The target is the cell wall-active antibiotic response 4TMS protein YvqF, from Actinomycetes.

Target sequence: MGFFSMSTTGSTSRHLALLGGLRRSGTWEVPPRLQVFAAVGGADLDLTQATLPPVTEITKISLVGGLRVRVPAHVRVEVEGFSLVGPRPSSPVGPAAGPDVPVVRLRAYGAFGGVAVVTS

Starting minibinder sequence: SMIQIKILEDSLKLLFADKAYLKSELKDAKKERKKNGSKEVDELIEELEQQISDTEFTIEQTKYYLEYVKNN

A model of the two together, with the target as the first chain:
Amino acid sequence: MGFFSMSTTGSTSRHLALLGGLRRSGTWEVPPRLQVFAAVGGADLDLTQATLPPVTEITKISLVGGLRVRVPAHVRVEVEGFSLVGPRPSSPVGPAAGPDVPVVRLRAYGAFGGVAVVTS
Amino acid sequence: SMIQIKILEDSLKLLFADKAYLKSELKDAKKERKKNGSKEVDELIEELEQQISDTEFTIEQTKYYLEYVKNN
């Protein structure tokens, strides 16, 4: 039905799908750069039990589908992007920047689907 | 707008069709596992289950945006 592709080149992991999206939770190693591209597809990423590098960049580009990220309270989240319809949290979320503070940078673009950040 | 509603409704139709296809593929893969279990079949099943989960999230979101657009 849809075309599915997942590739990792160096520090970048790219998820490419016409339909579907990307959902990850539990224990997983988050790449420094994660890119999600779809026509109809969102991203639902639970980072509360994940292994995070010092800086994580997550990019989502899709016509329909938002980016939802759950983060631990000690992680700083910075949000960029644009959508016609969908939530956009105030940025930044979480603690102030510092050498021991992991940073997750979210960049989300689309027509339907914004960015939601949930702190745990 | 009526154009926004049409895009979201068509997106839902495509997502449900894709989910149905993936579930059919999963059913076939599970039959193959019973007949001839292998690492390749186990990996296929895991991939299909992941894709169904991915699709279910996007369906949830698309329904939310459709209701939002209908009411605004």
């Amino acid at each position: 039905m849809g075309f599915f592709s997942m590739s990792t080149t160096g520090s970048t992991s790219r998820h490419l799908a016409l339909l579907g999206g990307l959902r990850r939770s539990g224990t997983w190693e988050v790449p420094p750069r994660l890119q999600v591209f779809a026509a109809v597809g969102g991203a639902d990423l639970d980072l509360t039990q994940a292994t995070l590098p010092p800086v994580t960049e997550i990019t989502k580009i899709s016509l329909v589908g938002g980016l939802r990220v759950r983060v631990p309270a000690h992680v700083r989240v910075e949000v960029e992007g644009f959508s016609l319809v969908g939530p956009r949290p105030s940025s930044p979320v979480g603690p102030a920047a510092g050498p021991d503070v992991p940073v997750v940078r979210l960049r989300a673009y689309g027509a339907f689907g914004g960015v939601a950040v949930v702190t745990s | 707008s009526m154009i926004q509603i049409k895009i979201l409704e068509d997106s839902l139709k495509l997502l449900f069709a894709d989910k149905a296809y993936l579930k059919s593929e999963l059913k076939d893969a599970k039959k193959e596992r019973k007949k001839n279990g292998s690492k390749e079949v186990d990996e296929l099943i895991e991939e299909l289950e992941q894709q169904i989960s991915d699709t279910e999230f996007t369906i949830e979101q698309t329904k939310y945006y459709l209701e939002y657009v209908k009411n605004n």

All structures and outcomes here are computed, so each change in binding is a prediction rather than a measurement.

Round 1 introduces L8V, Q50E and Y65H into the binder, and the variant scores far below the starting design. Originally, L8 rests against target V64 and F112, Y65 against target F112 and G113, and Q50 hydrogen-bonds to the backbone of target R23. Smaller side chains at 8 and 65 may leave the nonpolar patch around F112 poorly covered, but the variant cannot be placed reliably enough to check.

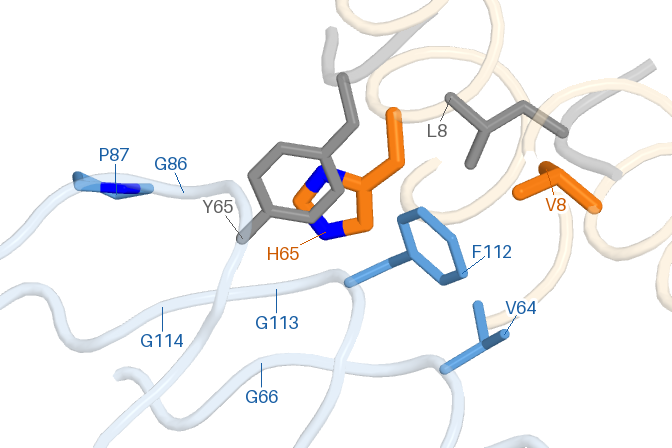
Y65H and L8V near target V64, F112 and G113, with old side chains in gray, new ones in orange and target residues in blue. In every panel, a dashed line is a polar contact in that particular model; the text counts only contacts that most of the models share.

Round 2 tries S11I and D54N on the starting design and gives a predicted loss. S11 had touched target V40, while D54 lay against target G21 and L22 and bonded to the R23 backbone. Branched isoleucine might crowd the serine's site, although no dependable complex emerges to separate the two mutations.

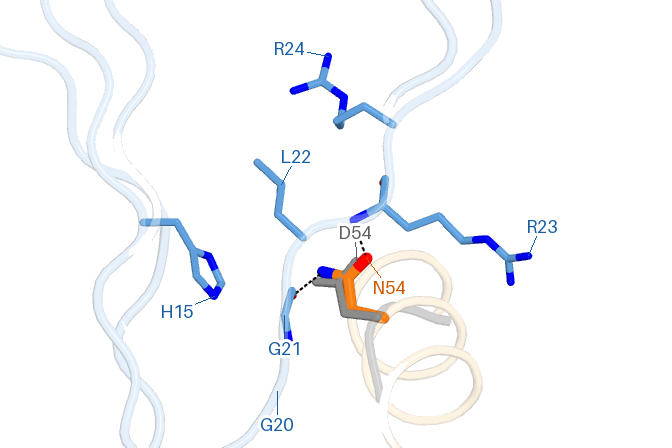
D54N beside target G21, L22 and R23.

Round 3 combines Q4M, L8R and Y65F, which underperform badly in silico. All three original side chains meet target F112. The new arrangement is uncertain, but arginine is a reasonable suspect, since it brings a charge to where leucine covered nonpolar surface.

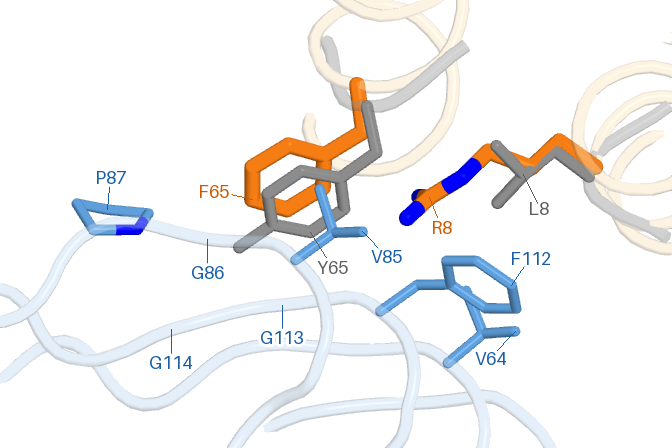
Y65F and L8R near target V64, F112 and G113.

In round 4, D18H and S53W are applied, and the modelled interface improves. H18 stays against target L19 and still touches G2, though without the aspartate's backbone hydrogen bond. Where S53 only grazed target R23, W53 lies against it and adds a hydrogen bond through its own backbone. A broad indole ring suits an arginine neighbour and may explain the gain, although H18 could contribute. Both mutations are carried forward.

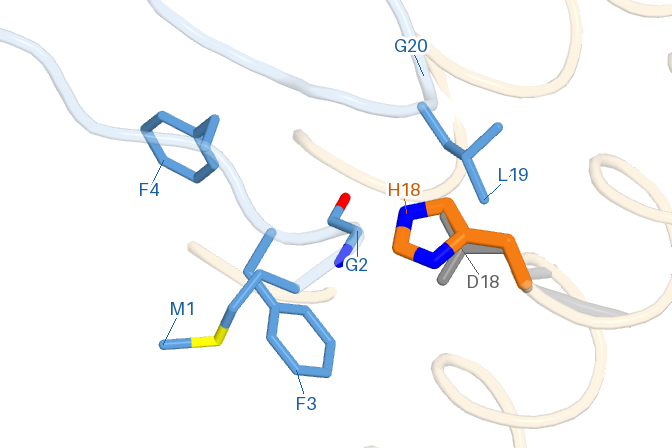
D18H beside target M1, G2 and L19.

Round 5 adds Q4K, D54N and Q61D, and scores below the best design so far. K4 remains on target F112, D61 keeps the hydrogen bond to the target G66 backbone, and N54 gains one to target G21. Nearby, however, binder W53 loses its bond to target R23, binder F57 leaves target R68, and binder T58 switches its bond from target G20 to G21. These shifts along the second helix may outweigh the added bond.

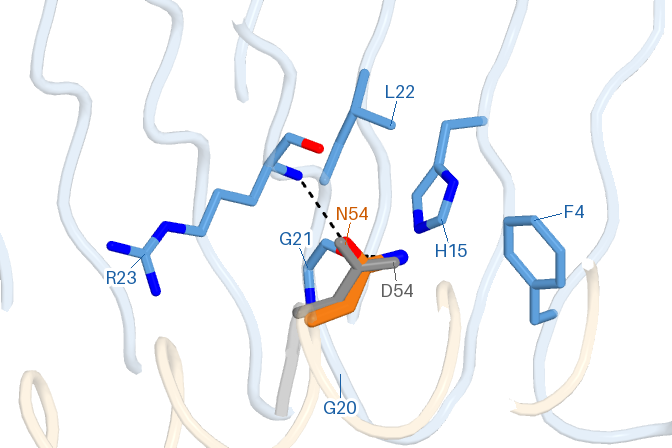
D54N among target G20, G21, L22 and R23.

Round 6 pairs D10Y with Y65M, for a large predicted loss. D10 had no lasting contact with the target, whereas Y65 covered target F112 and G113. Either removing that ring or adding a bulky one at position 10 could be responsible, and the modelled complex is too uncertain to decide.

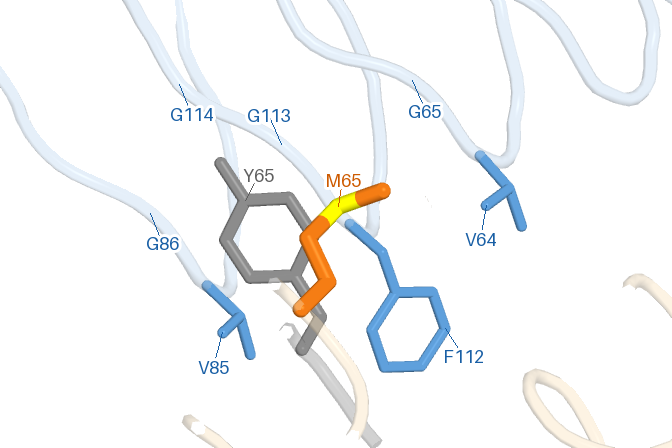
Y65M near target V85, F112 and G113.

With S11D, Y65K and V69A in round 7, the modelled interface deteriorates sharply. S11 had faced target V40, Y65 had covered target F112, and V69 had brushed the same ring. No trustworthy placement results, but two new charges beside nonpolar groups would plausibly be costly to bury.

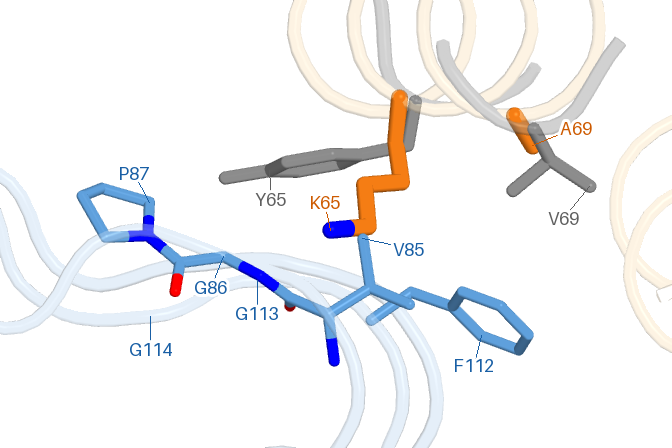
Y65K and V69A, with the variant overlaid on the earlier design's pose, near target V85, F112 and G113.

Round 8 brings together Q4K, Q61D and Y65M, and outperforms the best design so far in silico. K4 reaches target V85 as well as F112, and D61 preserves the bond to the target G66 backbone. M65 lies across target V85, G86 and G113, while binder Y64 gains target P87 and binder T62 leaves target V64. Flexible methionine may follow this glycine-rich surface well. Each mutation has already appeared in a losing variant, so the benefit seems to depend on the combination. All three are kept.

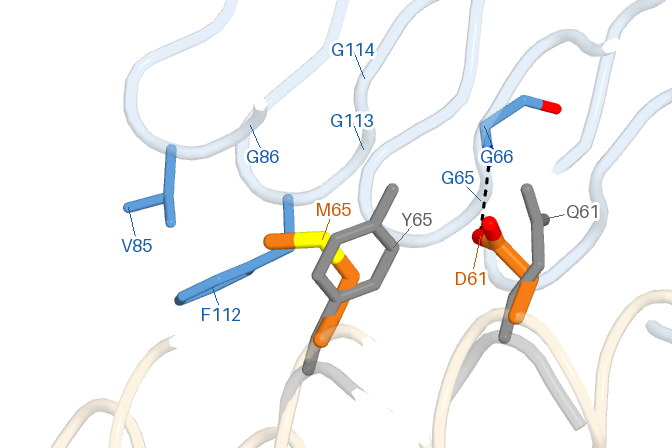
Y65M and Q61D near target G66, V85, G86 and G113.

Round 9 tests Q50A, F57T and E60N, and the predicted loss is large. Q50 had bonded to the target R23 backbone, F57 had spanned target R23, G42, A43, D44 and R68, and E60 had formed a salt bridge with R68. The variant's position is unresolved, but threonine is unlikely to fill the ring's space, and neutral asparagine cannot make a salt bridge.

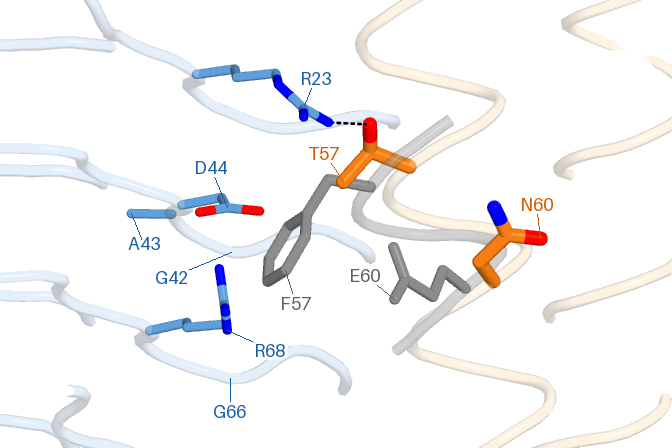
F57T and E60N near target R23, A43, D44 and R68.

Round 10 makes W53Y, T55S and V69F, and scores level with the best design so far. Y53 retains the contacts with target R23 and trades packing on R24 for a hydrogen bond to S25. Position 55 still only skims target G20. F69 settles on target V85, but binder K4 and M65 lose that contact. The exchanges appear to cancel, and none of the mutations is kept.

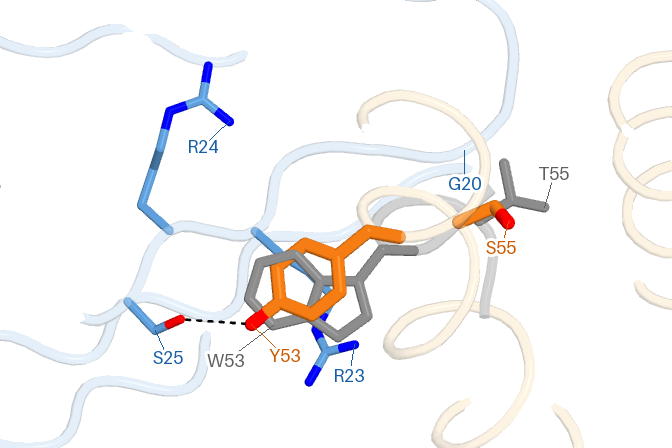
W53Y and T55S near target G20, R23, R24 and S25.

Round 11, with Q50I, D54N and V69F, underperforms heavily in silico. Q50 and D54 had both bonded to the target R23 backbone, and V69 lay at the edge of target V85. An isoleucine side chain cannot hydrogen-bond, which may matter, though without a reliable complex the cause stays open.

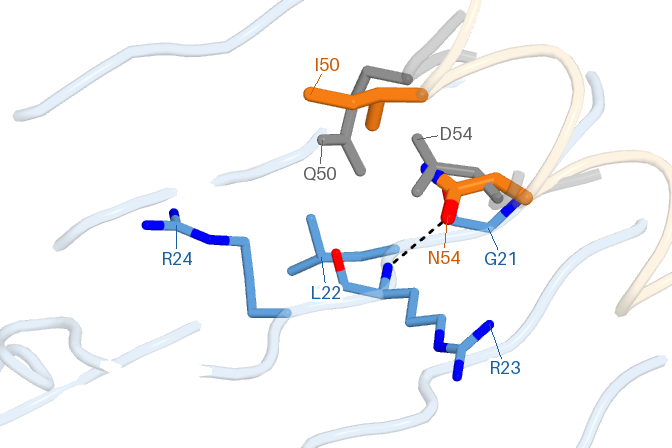
D54N and Q50I beside target G21, L22, R23 and R24.

Round 12 substitutes L8I, D54L and F57V, and the variant scores far below the best design so far. L8 had touched target F112, D54 the target backbone at R23, and F57 a broad patch around target A43. The new geometry is unknown, but leucine offers backbone groups no polar partner, and valine covers much less surface than phenylalanine.

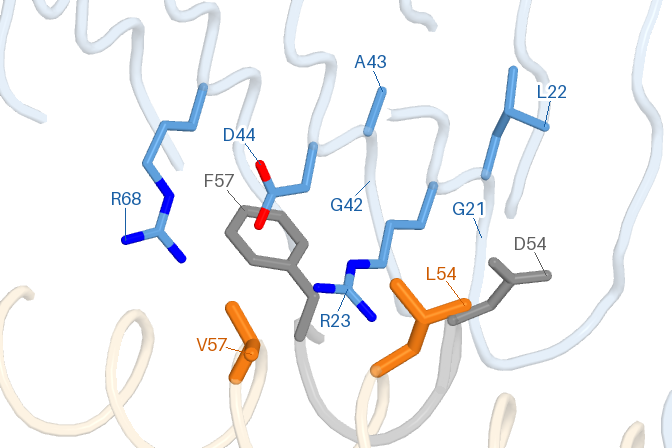
D54L and F57V near target L22, R23, A43 and R68.

H18F, E47Y and T58E follow in round 13 and produce a steep predicted loss. H18 had rested on target L19, and E47 had just reached target F4. T58 had fitted against target V40 and G41, bonding to the backbones of G20 and G42. So close a fit probably leaves little room for a long, charged glutamate, although no credible placement is available to confirm it.

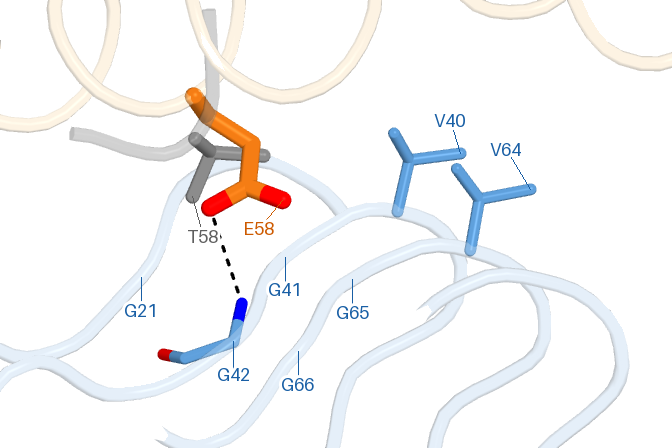
T58E among target G21, V40, G41 and G42.

In round 14, L14W and Q51F make the modelled interface deteriorate markedly. W14 presses on target L19, which leucine scarcely reached, and F51 keeps the contact with target F4. Yet binder T58 loses target G41 and moves its bond from G20 to G21, while binder F57 loses target R68. The resemblance to round 5 suggests that the larger rings unsettle the centre of the interface.

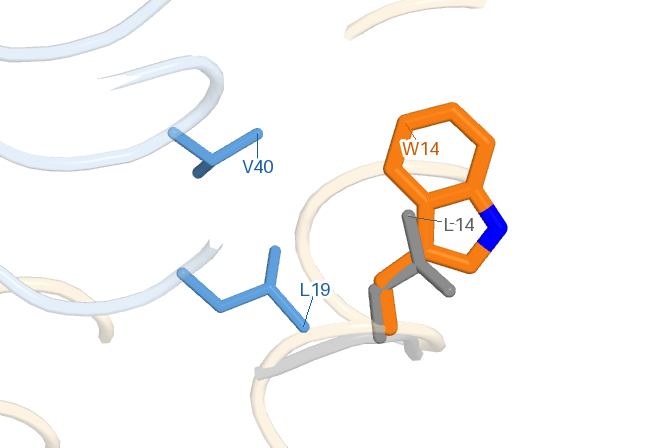
L14W near target L19 and V40.

Round 15 introduces K4E and W53D, which score far below the best design so far. E4 holds on to target F112 but loses V85. D53 hardly reaches target R23, giving up the hydrogen bond and the packing on R23 and R24. An acid might seem a natural partner for arginines, but this site appears to favor aromatic surface, with the caveat that K4E may share the blame.

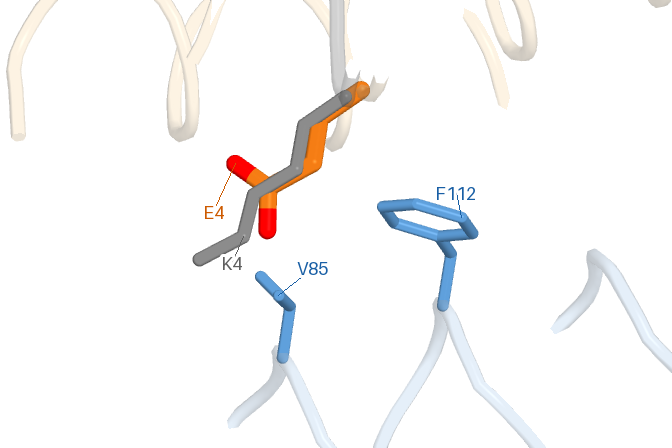
K4E beside target V85 and F112.

Round 16 applies S11L, Q50V and W53K, and a large predicted loss follows. The original residues had met target V40, the R23 backbone, and R23 with R24, respectively. The variant finds no convincing position. Leucine may crowd V40, valine lacks glutamine's hydrogen-bonding amide, and lysine may be repelled by the arginines.

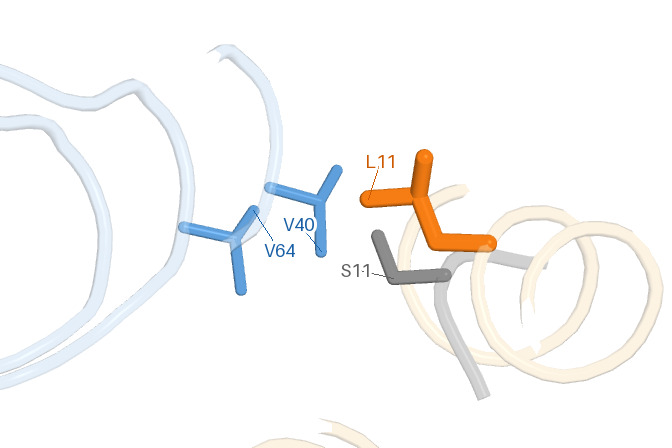
S11L near target V40 and V64.

Round 17 carries L15H, Y21W and D54Q, and underperforms in silico. Binder H15 still touches target V40, but W21 loses the tyrosine's contact with target M1, and Q54 bonds to the backbone of target G21 instead of R23. Binder S11 and T58 both leave V40, and T58 loses its bond to target G20. The longer glutamine or the more polar histidine may be disturbing how the helices sit.

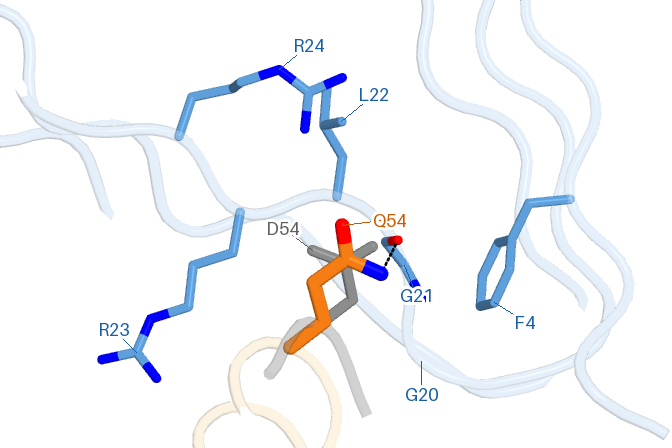
D54Q beside target G20, G21, L22 and R23.

In round 18, H18S accompanies the reversion D61Q, and the modelled interface deteriorates severely. H18 had covered target L19, and D61 had bonded to the target G66 backbone. Glutamine made that bond in earlier designs, which casts some suspicion on the small serine, but the surroundings have since changed and the variant's placement is unreliable.

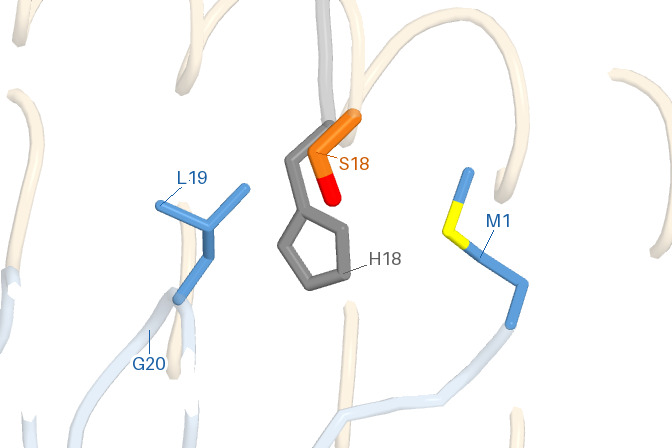
H18S near target M1, L19 and G20.

Round 19 combines Q51G, D54N and K63E, and yields a predicted gain. N54 bonds to the backbones of both target G21 and R23, as suits an amide that can donate and accept hydrogen bonds. G51 largely withdraws from target F4, while binder Y21 and L22 gain packing on target F3 and binder E47 bonds to its backbone. E63 makes no persistent target contact. Removing the side chain at 51 may make room for the target's N-terminal segment. D54N also featured in the losses of rounds 2, 5 and 11, so it cannot take the credit alone. All three mutations are kept.

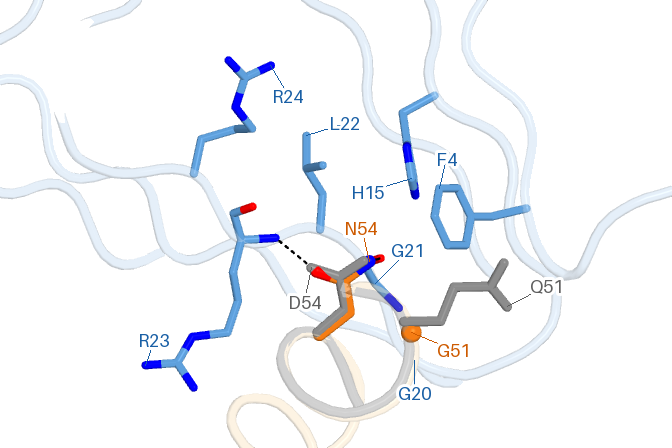
D54N and Q51G near target F4, G21, L22 and R23.

The round 19 design is the best overall, scoring far above the start with a confidently predicted interface. It carries Q4K, D18H, Q51G, S53W, D54N, Q61D, K63E and Y65M.

Final sequence: SMIKIKILEDSLKLLFAHKAYLKSELKDAKKERKKNGSKEVDELIEELEQGIWNTEFTIEDTEYMLEYVKNN

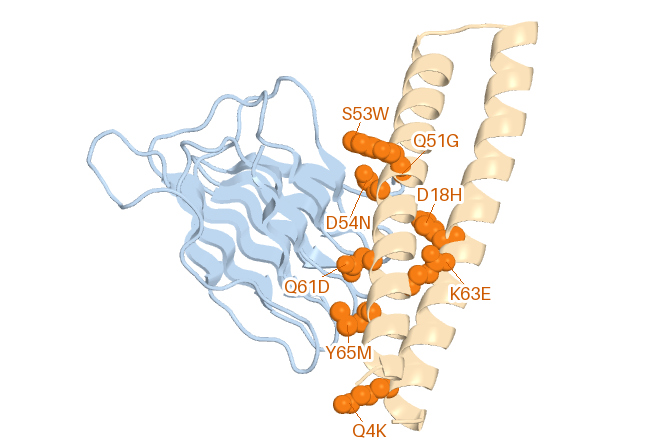
The final complex, with the target in pale blue, the binder in pale orange and side chains that differ from the start as orange spheres.

Against this target, the predictions favor a helix that meets exposed, glycine-rich backbone with polar side chains, most of them compact. Binder Q50 and N54 bond to target R23, N54 also to G21, T58 to target G20 and G42, and D61 to target G66. Beside these, they favor aromatic rings against the target's arginines: tryptophan, or perhaps tyrosine, at 53 on R23, and phenylalanine at 57 between R23 and R68, with binder E60 supplying a salt bridge to R68.

The flanks of the predicted interface call mostly for nonpolar contact. At one end, binder K4, I7, L8, Y64, M65 and Y68 cover the patch formed by target V85, P87 and F112. Toward the other, binder L15 meets target V40, binder H18 meets target L19, and binder Y21, L22 and L48 gather around target F3, with glycine at 51 perhaps leaving room.

Because mutations always came in groups, the cautions are inferences. The predictions favor keeping binder position 11 small and uncharged, and avoiding charge at 8, 53, 58 and 65, smaller side chains at 57, nonpolar ones at 50 and 54, and large rings at 14 and 51 together. They also disfavor contacts gained at the expense of the bond between binder T58 and target G20.